Substitutions in a nanobody against a Pseudomonas DUF3077 domain-containing protein

Target, the DUF3077 domain-containing protein: MNRLTAVTRQESFAGRADAPLLSVNAGVPVTDALEHASCLLASVKYLAGAMGHEMLSADEGAFTIQYLTDMAKALVDAAAMGCQAHGRGERHGQDS

Starting nanobody, numbered sequentially along the chain: QVQLVESGGGLVQAGGSLRLSCAASGINIRYYQMGWYRQAPGKERELVAGIVGLPGIAYYADSVKGRFTISRDNAKNTVYLQMNSLKPEDTAVYYCAATSALRDSLEYWGQGTQVTVSS

The predicted pose of the binder on its target:
């Protein structure tokens, strides 16, 4: 039995909406993308906790949390779109 | 097999400095929250400094801010704690810890290294 693994679709993020600076690569196994997203969200959890205990200032933490969340969201979106394409029998993303 | 090995502890006079190292194997520290904890006799273990896996942001207990610096070398898979301006109240066993980002219930701890600061 051999089943194809869902893979990510390209997902742009960071920077201006019309000129993003970064993207999630297409073709990455969805599980790998979701594991990375989980790691980024764990960082967010620890940084937020540190801010709540005054171990990290708002100036030091807030933009970092925003950036990490943007990255994690892009990975989740790329994985979700990949799962949708996989369910429809698509290997290549239809949108870039 | 995950292993964290601390080194660099010892006896130092007040005002002095020490650098602790935590060499990790079996994990990639880039993807773990790494922390230094300490426990003085008769006291609870406390977090001293932590560093998140990405993008490597550090945070500190108030008692050590400005004196201690946590850092890491991803190529050597090693976390450091630079301790400057040491005080007798910094005397404790210092432990390195790693917490899995994927499963928060998985924690790994080193054996600890003694730091003793004499007046």
């Amino acid at each position: 039995m051999n089943r194809l693994t869902a893979v990510t679709r390209q997902e742009s993020f960071a920077g201006r909406a019309d000129a993003p600076l970064l993207s999630v690569n297409a073709g990455v196994p969805v599980t790998d993308a979701l594991e990375h997203a989980s790691c980024l969200l764990a960082s967010v959890k620890y940084l937020a906790g540190a801010m709540g205990h005054e171990m990290l200032s708002a100036d030091e933490g807030a933009f970092t949390i925003q950036y990490l969340t943007d990255m994690a969201k892009a990975l989740v979106d790329a994985a979700a779109m990949g799962c949708q394409a996989h369910g429809r029998g698509e290997r290549h993303g239809q949108d870039s | 097999q995950v292993q964290l090995v601390e080194s660099g502890g010892g006896l130092v006079q007040a005002g002095g400095s020490l650098r602790l190292s935590c060499a990790a194997s079996g994990i990639n520290i880039r993807y773990y929250q790494m922390g230094w904890y300490r426990q003085a006799p008769g006291k609870e273990r406390e977090l001293v400094a932590g560093i998140v896996g990405l993008p490597g942001i550090a945070y500190y207990a108030d008692s050590v801010k400005g004196r201690f610096t946590i850092s890491r070398d991803n190529a050597k898979n090693t976390v450091y704690l630079q301790m400057n301006s040491l005080k007798p109240e910094d005397t404790a066993v210092y432990y390195c810890a790693a917490t899995s980002a994927l499963r928060d219930s998985l924690e790994y701890w080193g054996q600890g290294t003694q730091v003793t600061v004499s007046s």

All structures and outcomes here are computed predictions, with no laboratory measurement behind them.

Design 1. Y31R in CDR1 and L102V in CDR3 enter the starting nanobody, which is the first template (the best design so far). It has no reliable pose, so the old contacts are unknown. The predicted interface is likely worse than the template's. The variant cannot be placed reliably either, so no contact explains the decline.

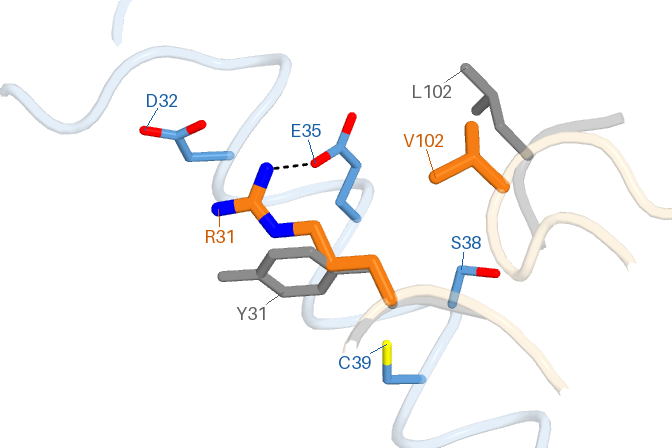
Y31R and L102V, with the old binder laid onto the new pose, old side chains in gray, new ones in orange and target Asp32, Glu35, Ser38 and Cys39 in blue. Each close-up shows one of several predicted models, with close polar atoms joined by dashes; the text follows the consensus of the predictions, so the two can differ.

Design 2. Y31F removes a hydroxyl from CDR1, and D104Y swaps a CDR3 acid for an aromatic ring. Neither old residue has known partners. The binder is predicted to engage the target less tightly than the template does. Its pose remains uncertain, leaving the cause open.

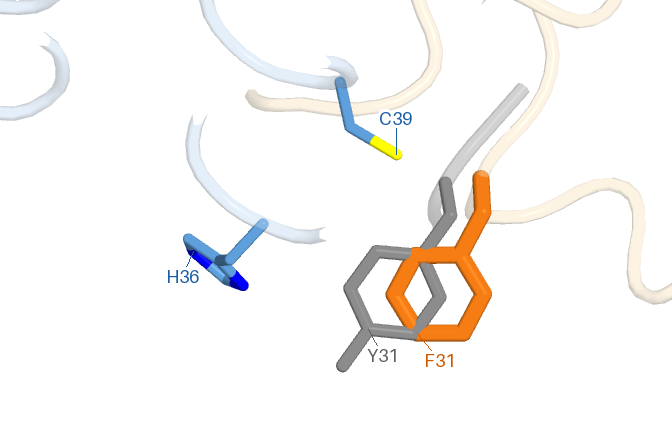
Y31F near target His36 and Cys39.

Design 3. L54K adds a positive charge to CDR2, and D104N removes a negative one from CDR3, again with the old contacts unknown. Modelled recognition of the target is poorer than in the template. No dependable pose emerges to show why, and the starting nanobody stays.

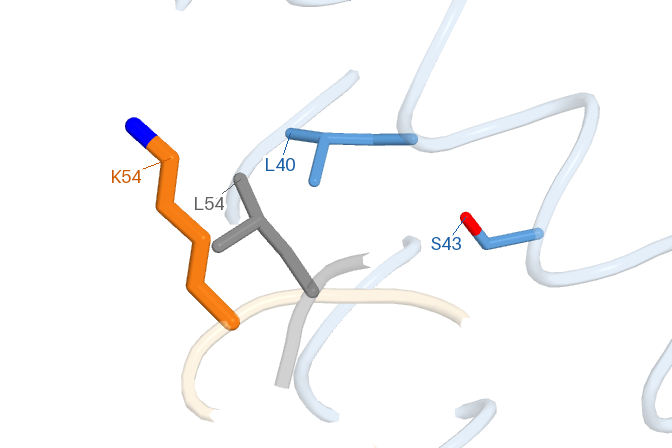
L54K near target Leu40 and Ser43.

Design 4. I57T replaces a CDR2 isoleucine, whose partners are unknown, with a smaller residue bearing a hydroxyl. Predicted affinity comes out ahead of the template's. The binder now takes a defined pose, with Thr57 against target Leu47. The position may be partly exposed, favoring a side chain that can pack while also meeting water. This design becomes the template.

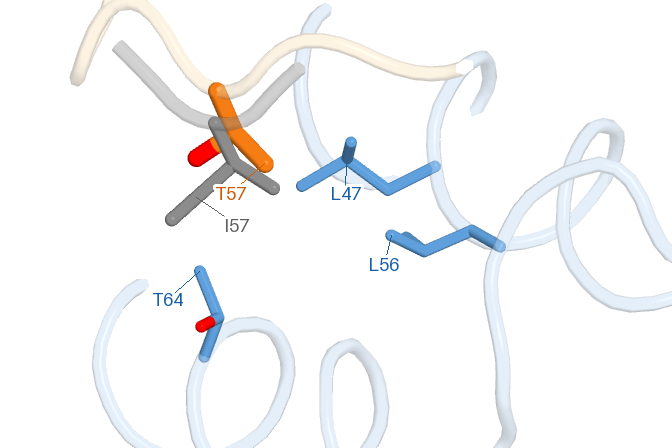
I57T with target Leu47, Leu56 and Thr64.

Design 5. L102F enlarges a CDR3 residue that rests on target Cys39. The substitution leaves predicted binding about where it was. Phe102 lies against target Glu35 and Ser38 instead, apparently trading one contact patch for another of similar value. The template keeps Leu102.

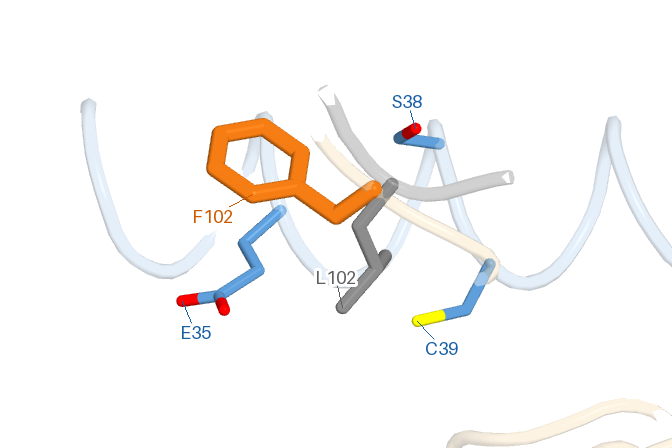
L102F with target Glu35, Ser38 and Cys39.

Design 6. Y59L replaces a CDR2 tyrosine that packs against target Ala50, Met55 and Leu56. With leucine in place, predicted binding is far weaker than for the template. The pose becomes unreliable, suggesting that this nonpolar patch, where a target helix gives way to a loop, needs the broad tyrosine ring. Tyr59 stays.

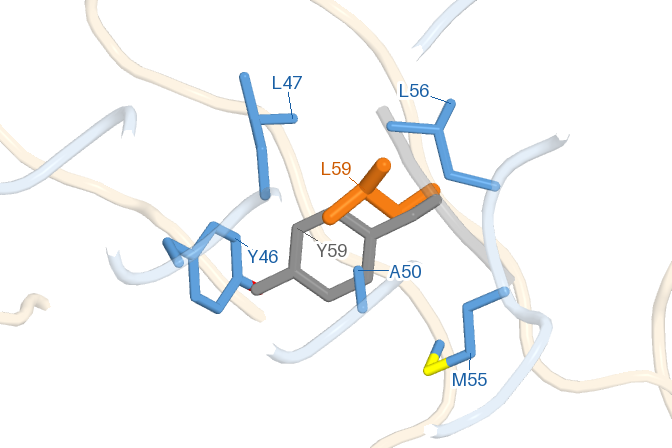
Y59L with target Tyr46, Leu47, Ala50, Met55 and Leu56.

Design 7. L54I moves a side-chain branch closer to the CDR2 backbone. Leu54 contacts target Leu40 and makes a backbone hydrogen bond to target Ser43. The predicted interface is likely better than the template's. Ile54 keeps both interactions, so the contacts do not explain the gain, though its shape may fit more snugly or steady the loop. Ile54 is carried forward.

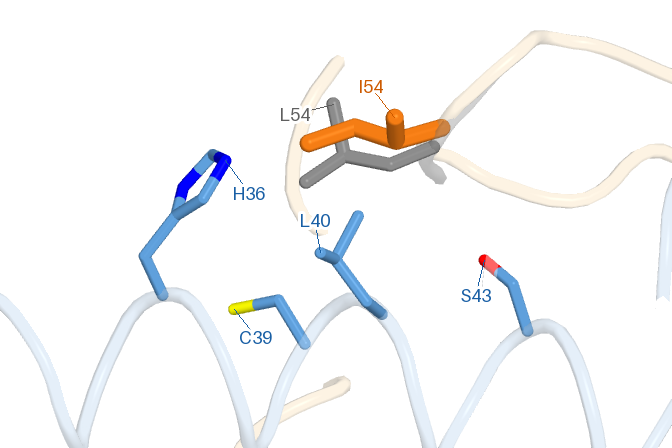
L54I with target His36, Cys39, Leu40 and Ser43.

Design 8. I54Y and T57Y put two large rings into CDR2. Ile54 touches target Leu40 and hydrogen-bonds through its backbone to target Ser43, while Thr57 touches target Leu47. The binder is predicted to engage the target far less tightly than the template does. It loses its defined pose, perhaps through crowding, though either tyrosine could be responsible. Neither is kept.

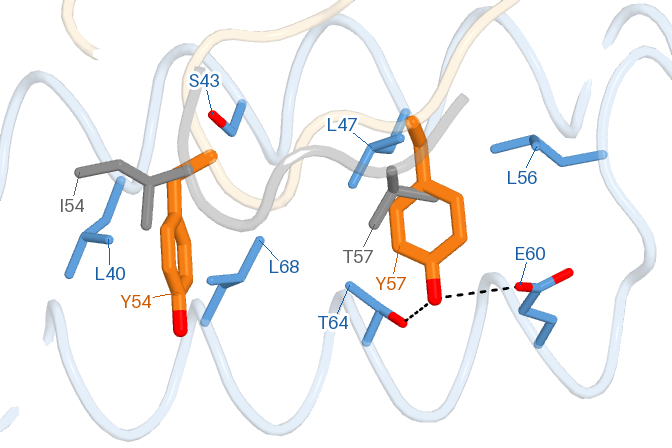
I54Y and T57Y with target Leu40, Ser43, Leu47, Leu56, Glu60, Thr64 and Leu68.

Design 9. G53A adds a methyl group where CDR2 just grazes target Ser43, and D104E lengthens the CDR3 acid that forms a salt bridge with target Lys45. Modelled recognition improves over the template. Ala53 still only brushes that serine, and Glu104 keeps the bridge. Alanine may stiffen the loop, or glutamate may reach the lysine more easily, but their effects cannot be separated. Both join the template.

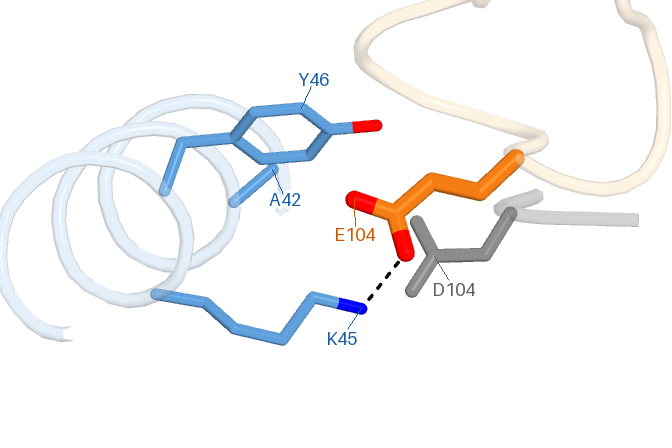
D104E with target Ala42, Lys45 and Tyr46.

Design 10. A58T and Y59P alter neighboring CDR2 residues. Ala58 lightly touches target Leu56, and Tyr59 covers target Ala50, Met55 and Leu56. Predicted affinity falls far behind the template's. Thr58 makes no consistent contact, while Pro59 meets target Tyr46, Ala50 and Met55 but misses Leu56. New contacts from binder Val52 to target Tyr46 and binder Glu104 to target Ala42 do not compensate. Given design 6, losing the tyrosine is a plausible cause, though Thr58 may contribute. Both are dropped.

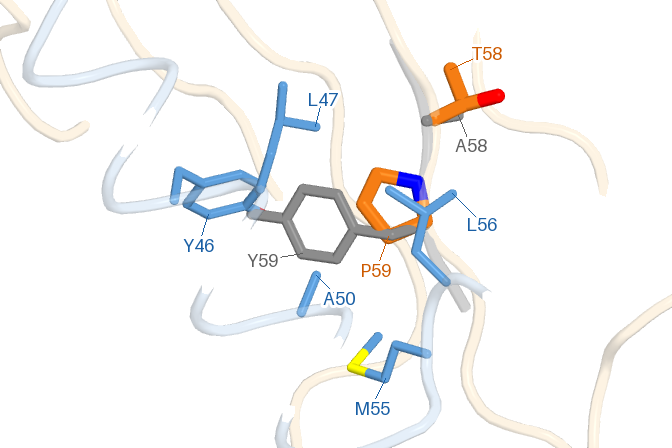
Y59P and A58T with target Tyr46, Leu47, Ala50, Met55 and Leu56.

Design 11. Y59H puts a smaller, more polar ring in place of the tyrosine lying on target Ala50, Met55 and Leu56. The substitution shifts predicted binding very unfavorably. No trustworthy pose remains, so a ring alone seems insufficient, and tyrosine's size and nonpolar face probably matter. The template is unchanged.

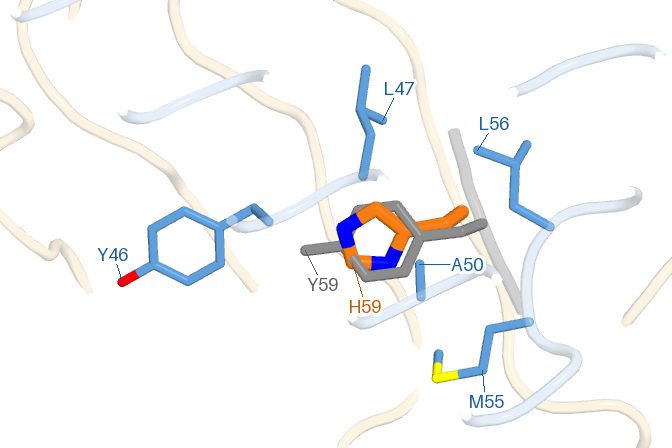
Y59H with target Tyr46, Leu47, Ala50, Met55 and Leu56.

Design 12. T57Q lengthens a polar CDR2 residue that, in the current template, touches target Leu47 and Leu56. With glutamine in place, predicted binding is about the same. Gln57 contacts both leucines too, consistent with a position that accepts uncharged polar side chains of different lengths. Thr57 stays.

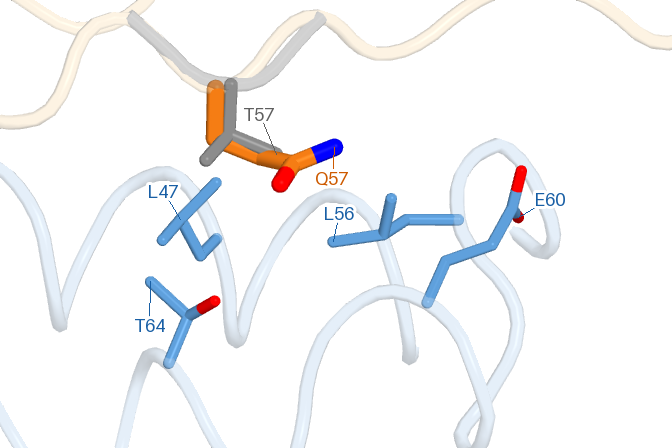
T57Q with target Leu47, Leu56, Glu60 and Thr64.

Design 13. Y31R and L102F are combined. Tyr31 has no consistent contact with the target, and Leu102 lies against target Glu35 and Cys39. The predicted interface is likely better than the template's. Arg31 forms a salt bridge with target Glu35, and Phe102 packs on that glutamate and target Ser38. Since L102F alone was neutral in an earlier template, the charge pair may help. However, Arg31 is never tested alone and was part of the poorer design 1, so any benefit may depend on its partner or an established pose. Both substitutions are carried forward.

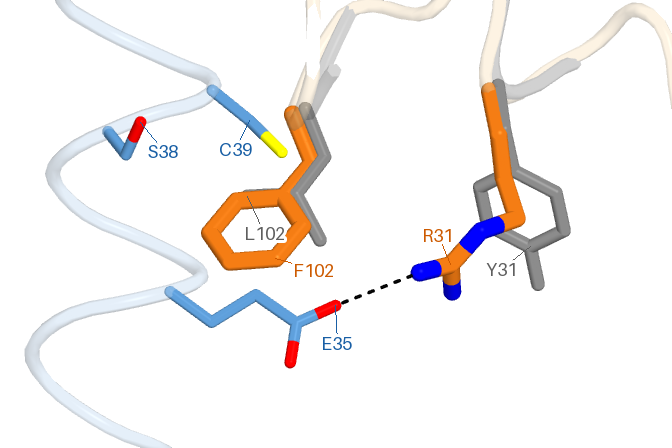
L102F and Y31R with target Glu35, Ser38 and Cys39.

Design 14. I29L and Q33N both alter CDR1. Ile29 makes no lasting target contact, while Gln33 rests on target Tyr46. The binder is predicted to engage the target more tightly than the template does. Leu29 also stays clear of the target, and Asn33 keeps the tyrosine contact. Elsewhere, binder Val52 gains target Tyr46 and binder Tyr59 gains target Leu47. One or both substitutions may let CDR2 settle closer, and this design becomes the template.

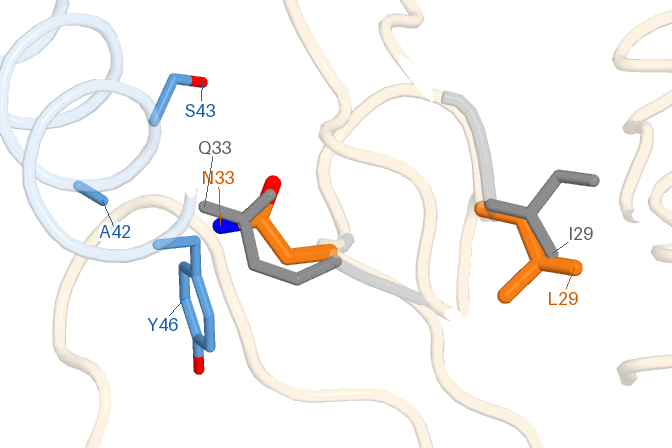
Q33N and I29L with target Ala42, Ser43 and Tyr46.

Design 15. Y59I replaces the tyrosine that now spans target Leu47, Ala50, Met55 and Leu56. Modelled recognition is far poorer than in the template. Ile59 retains the last three partners and exchanges target Leu47 for Tyr46, while binder Asp62 comes close to the like-charged target Glu54. Isoleucine probably touches the patch without filling it as tyrosine does, and repulsion may add to the cost. Tyr59 is retained.

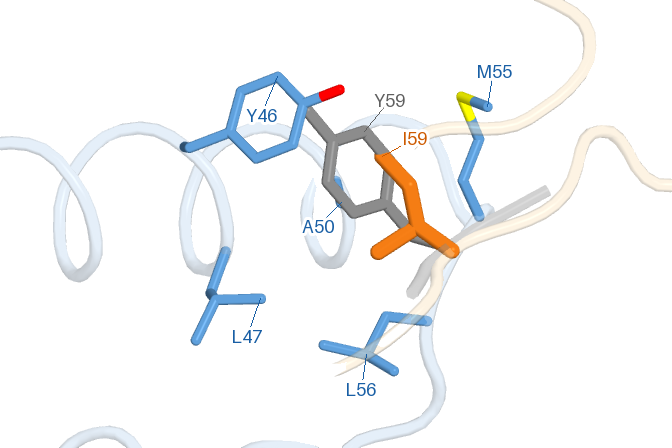
Y59I with target Tyr46, Leu47, Ala50, Met55 and Leu56.

Design 16. V52Y enlarges a CDR2 valine nestled against target Ser43, Tyr46 and Leu47. Predicted affinity comes out far behind the template's. The variant has no reliable pose, probably because there is too little room for a ring against this helix. Val52 stays.

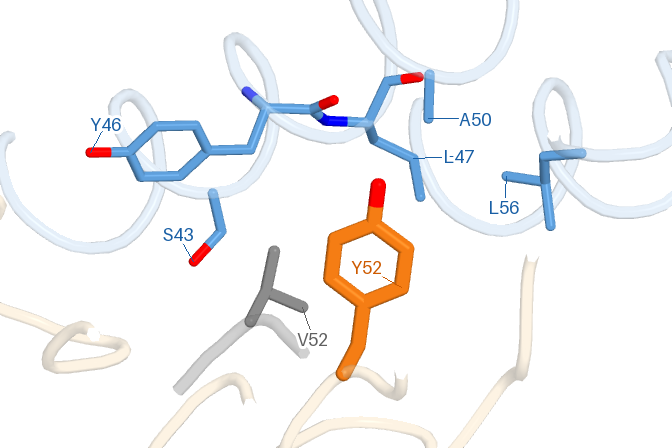
V52Y with target Ser43, Tyr46, Leu47, Ala50 and Leu56.

Design 17. I54L and F102L restore two starting leucines. Ile54 contacts target Leu40 and makes its backbone hydrogen bond to target Ser43, while Phe102 touches target Glu35 and Ser38. The pair shifts predicted binding unfavorably. Leu54 keeps both interactions, Leu102 retains only target Glu35, and binder Asp62 again approaches target Glu54. The decline agrees with the preference for isoleucine in design 7, although the lost serine contact and the nearby like charges may also matter. The template stands.

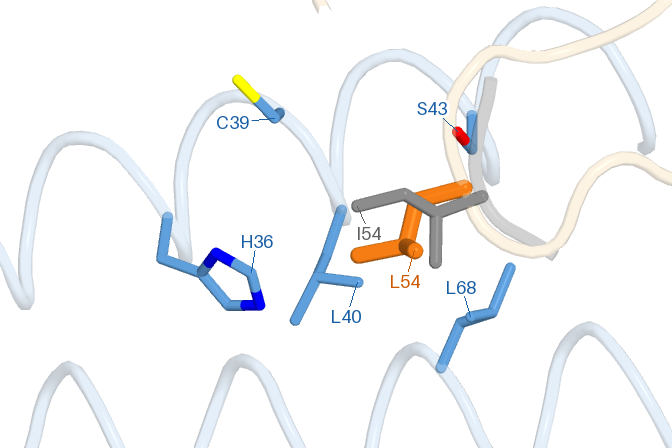
I54L with target His36, Cys39, Leu40, Ser43 and Leu68.

The best binder overall is design 14, which carries I29L, Y31R, Q33N, G53A, L54I, I57T, L102F and D104E. It has a confidently modelled interface and is predicted to bind far better than the starting nanobody.

Final sequence: QVQLVESGGGLVQAGGSLRLSCAASGINLRRYNMGWYRQAPGKERELVAGIVAIPGTAYYADSVKGRFTISRDNAKNTVYLQMNSLKPEDTAVYYCAATSAFRESLEYWGQGTQVTVSS

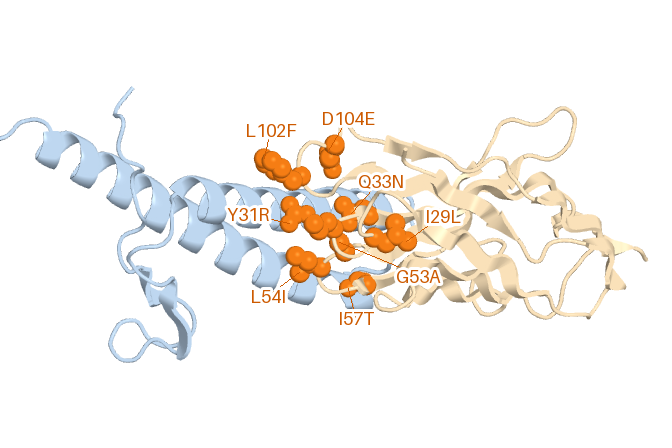
The final complex, with the target in pale blue, the binder in pale orange and side chains that differ from the start as orange spheres.

For this target, the predictions favor a CDR2 that fits closely along the helix running through target Leu40 to Ala50 and onto the following loop. Binder position 59 calls for tyrosine over target Leu47, Ala50, Met55 and Leu56. Position 52 suits a compact valine against target Ser43, Tyr46 and Leu47. Position 54 prefers isoleucine on target Leu40, with its backbone bonded to target Ser43, and position 57 takes an uncharged polar residue such as threonine or glutamine.

Around this core, binder Asn33 rests on target Tyr46, and CDR3 supplies an acid at 104 for target Lys45 and a phenylalanine at 102 for target Glu35 and Ser38. Arg31 is plausible but less certain, as its salt bridge is not among the final model's main contacts. Other contacts are untested by substitution: binder Pro55 meets target Thr64 and Leu68, and binder Ala101 meets target Cys39. From the binder's framework, Leu47 and Lys65 pack on target Met55, while Tyr60 and Lys65 hydrogen-bond to the backbone of target Met55 and Glu54, respectively.

The predictions argue most strongly against replacing binder Tyr59 with smaller residues, putting a large ring at 52, or placing tyrosines at both 54 and 57. More tentatively, they favor keeping binder Asp62 away from target Glu54.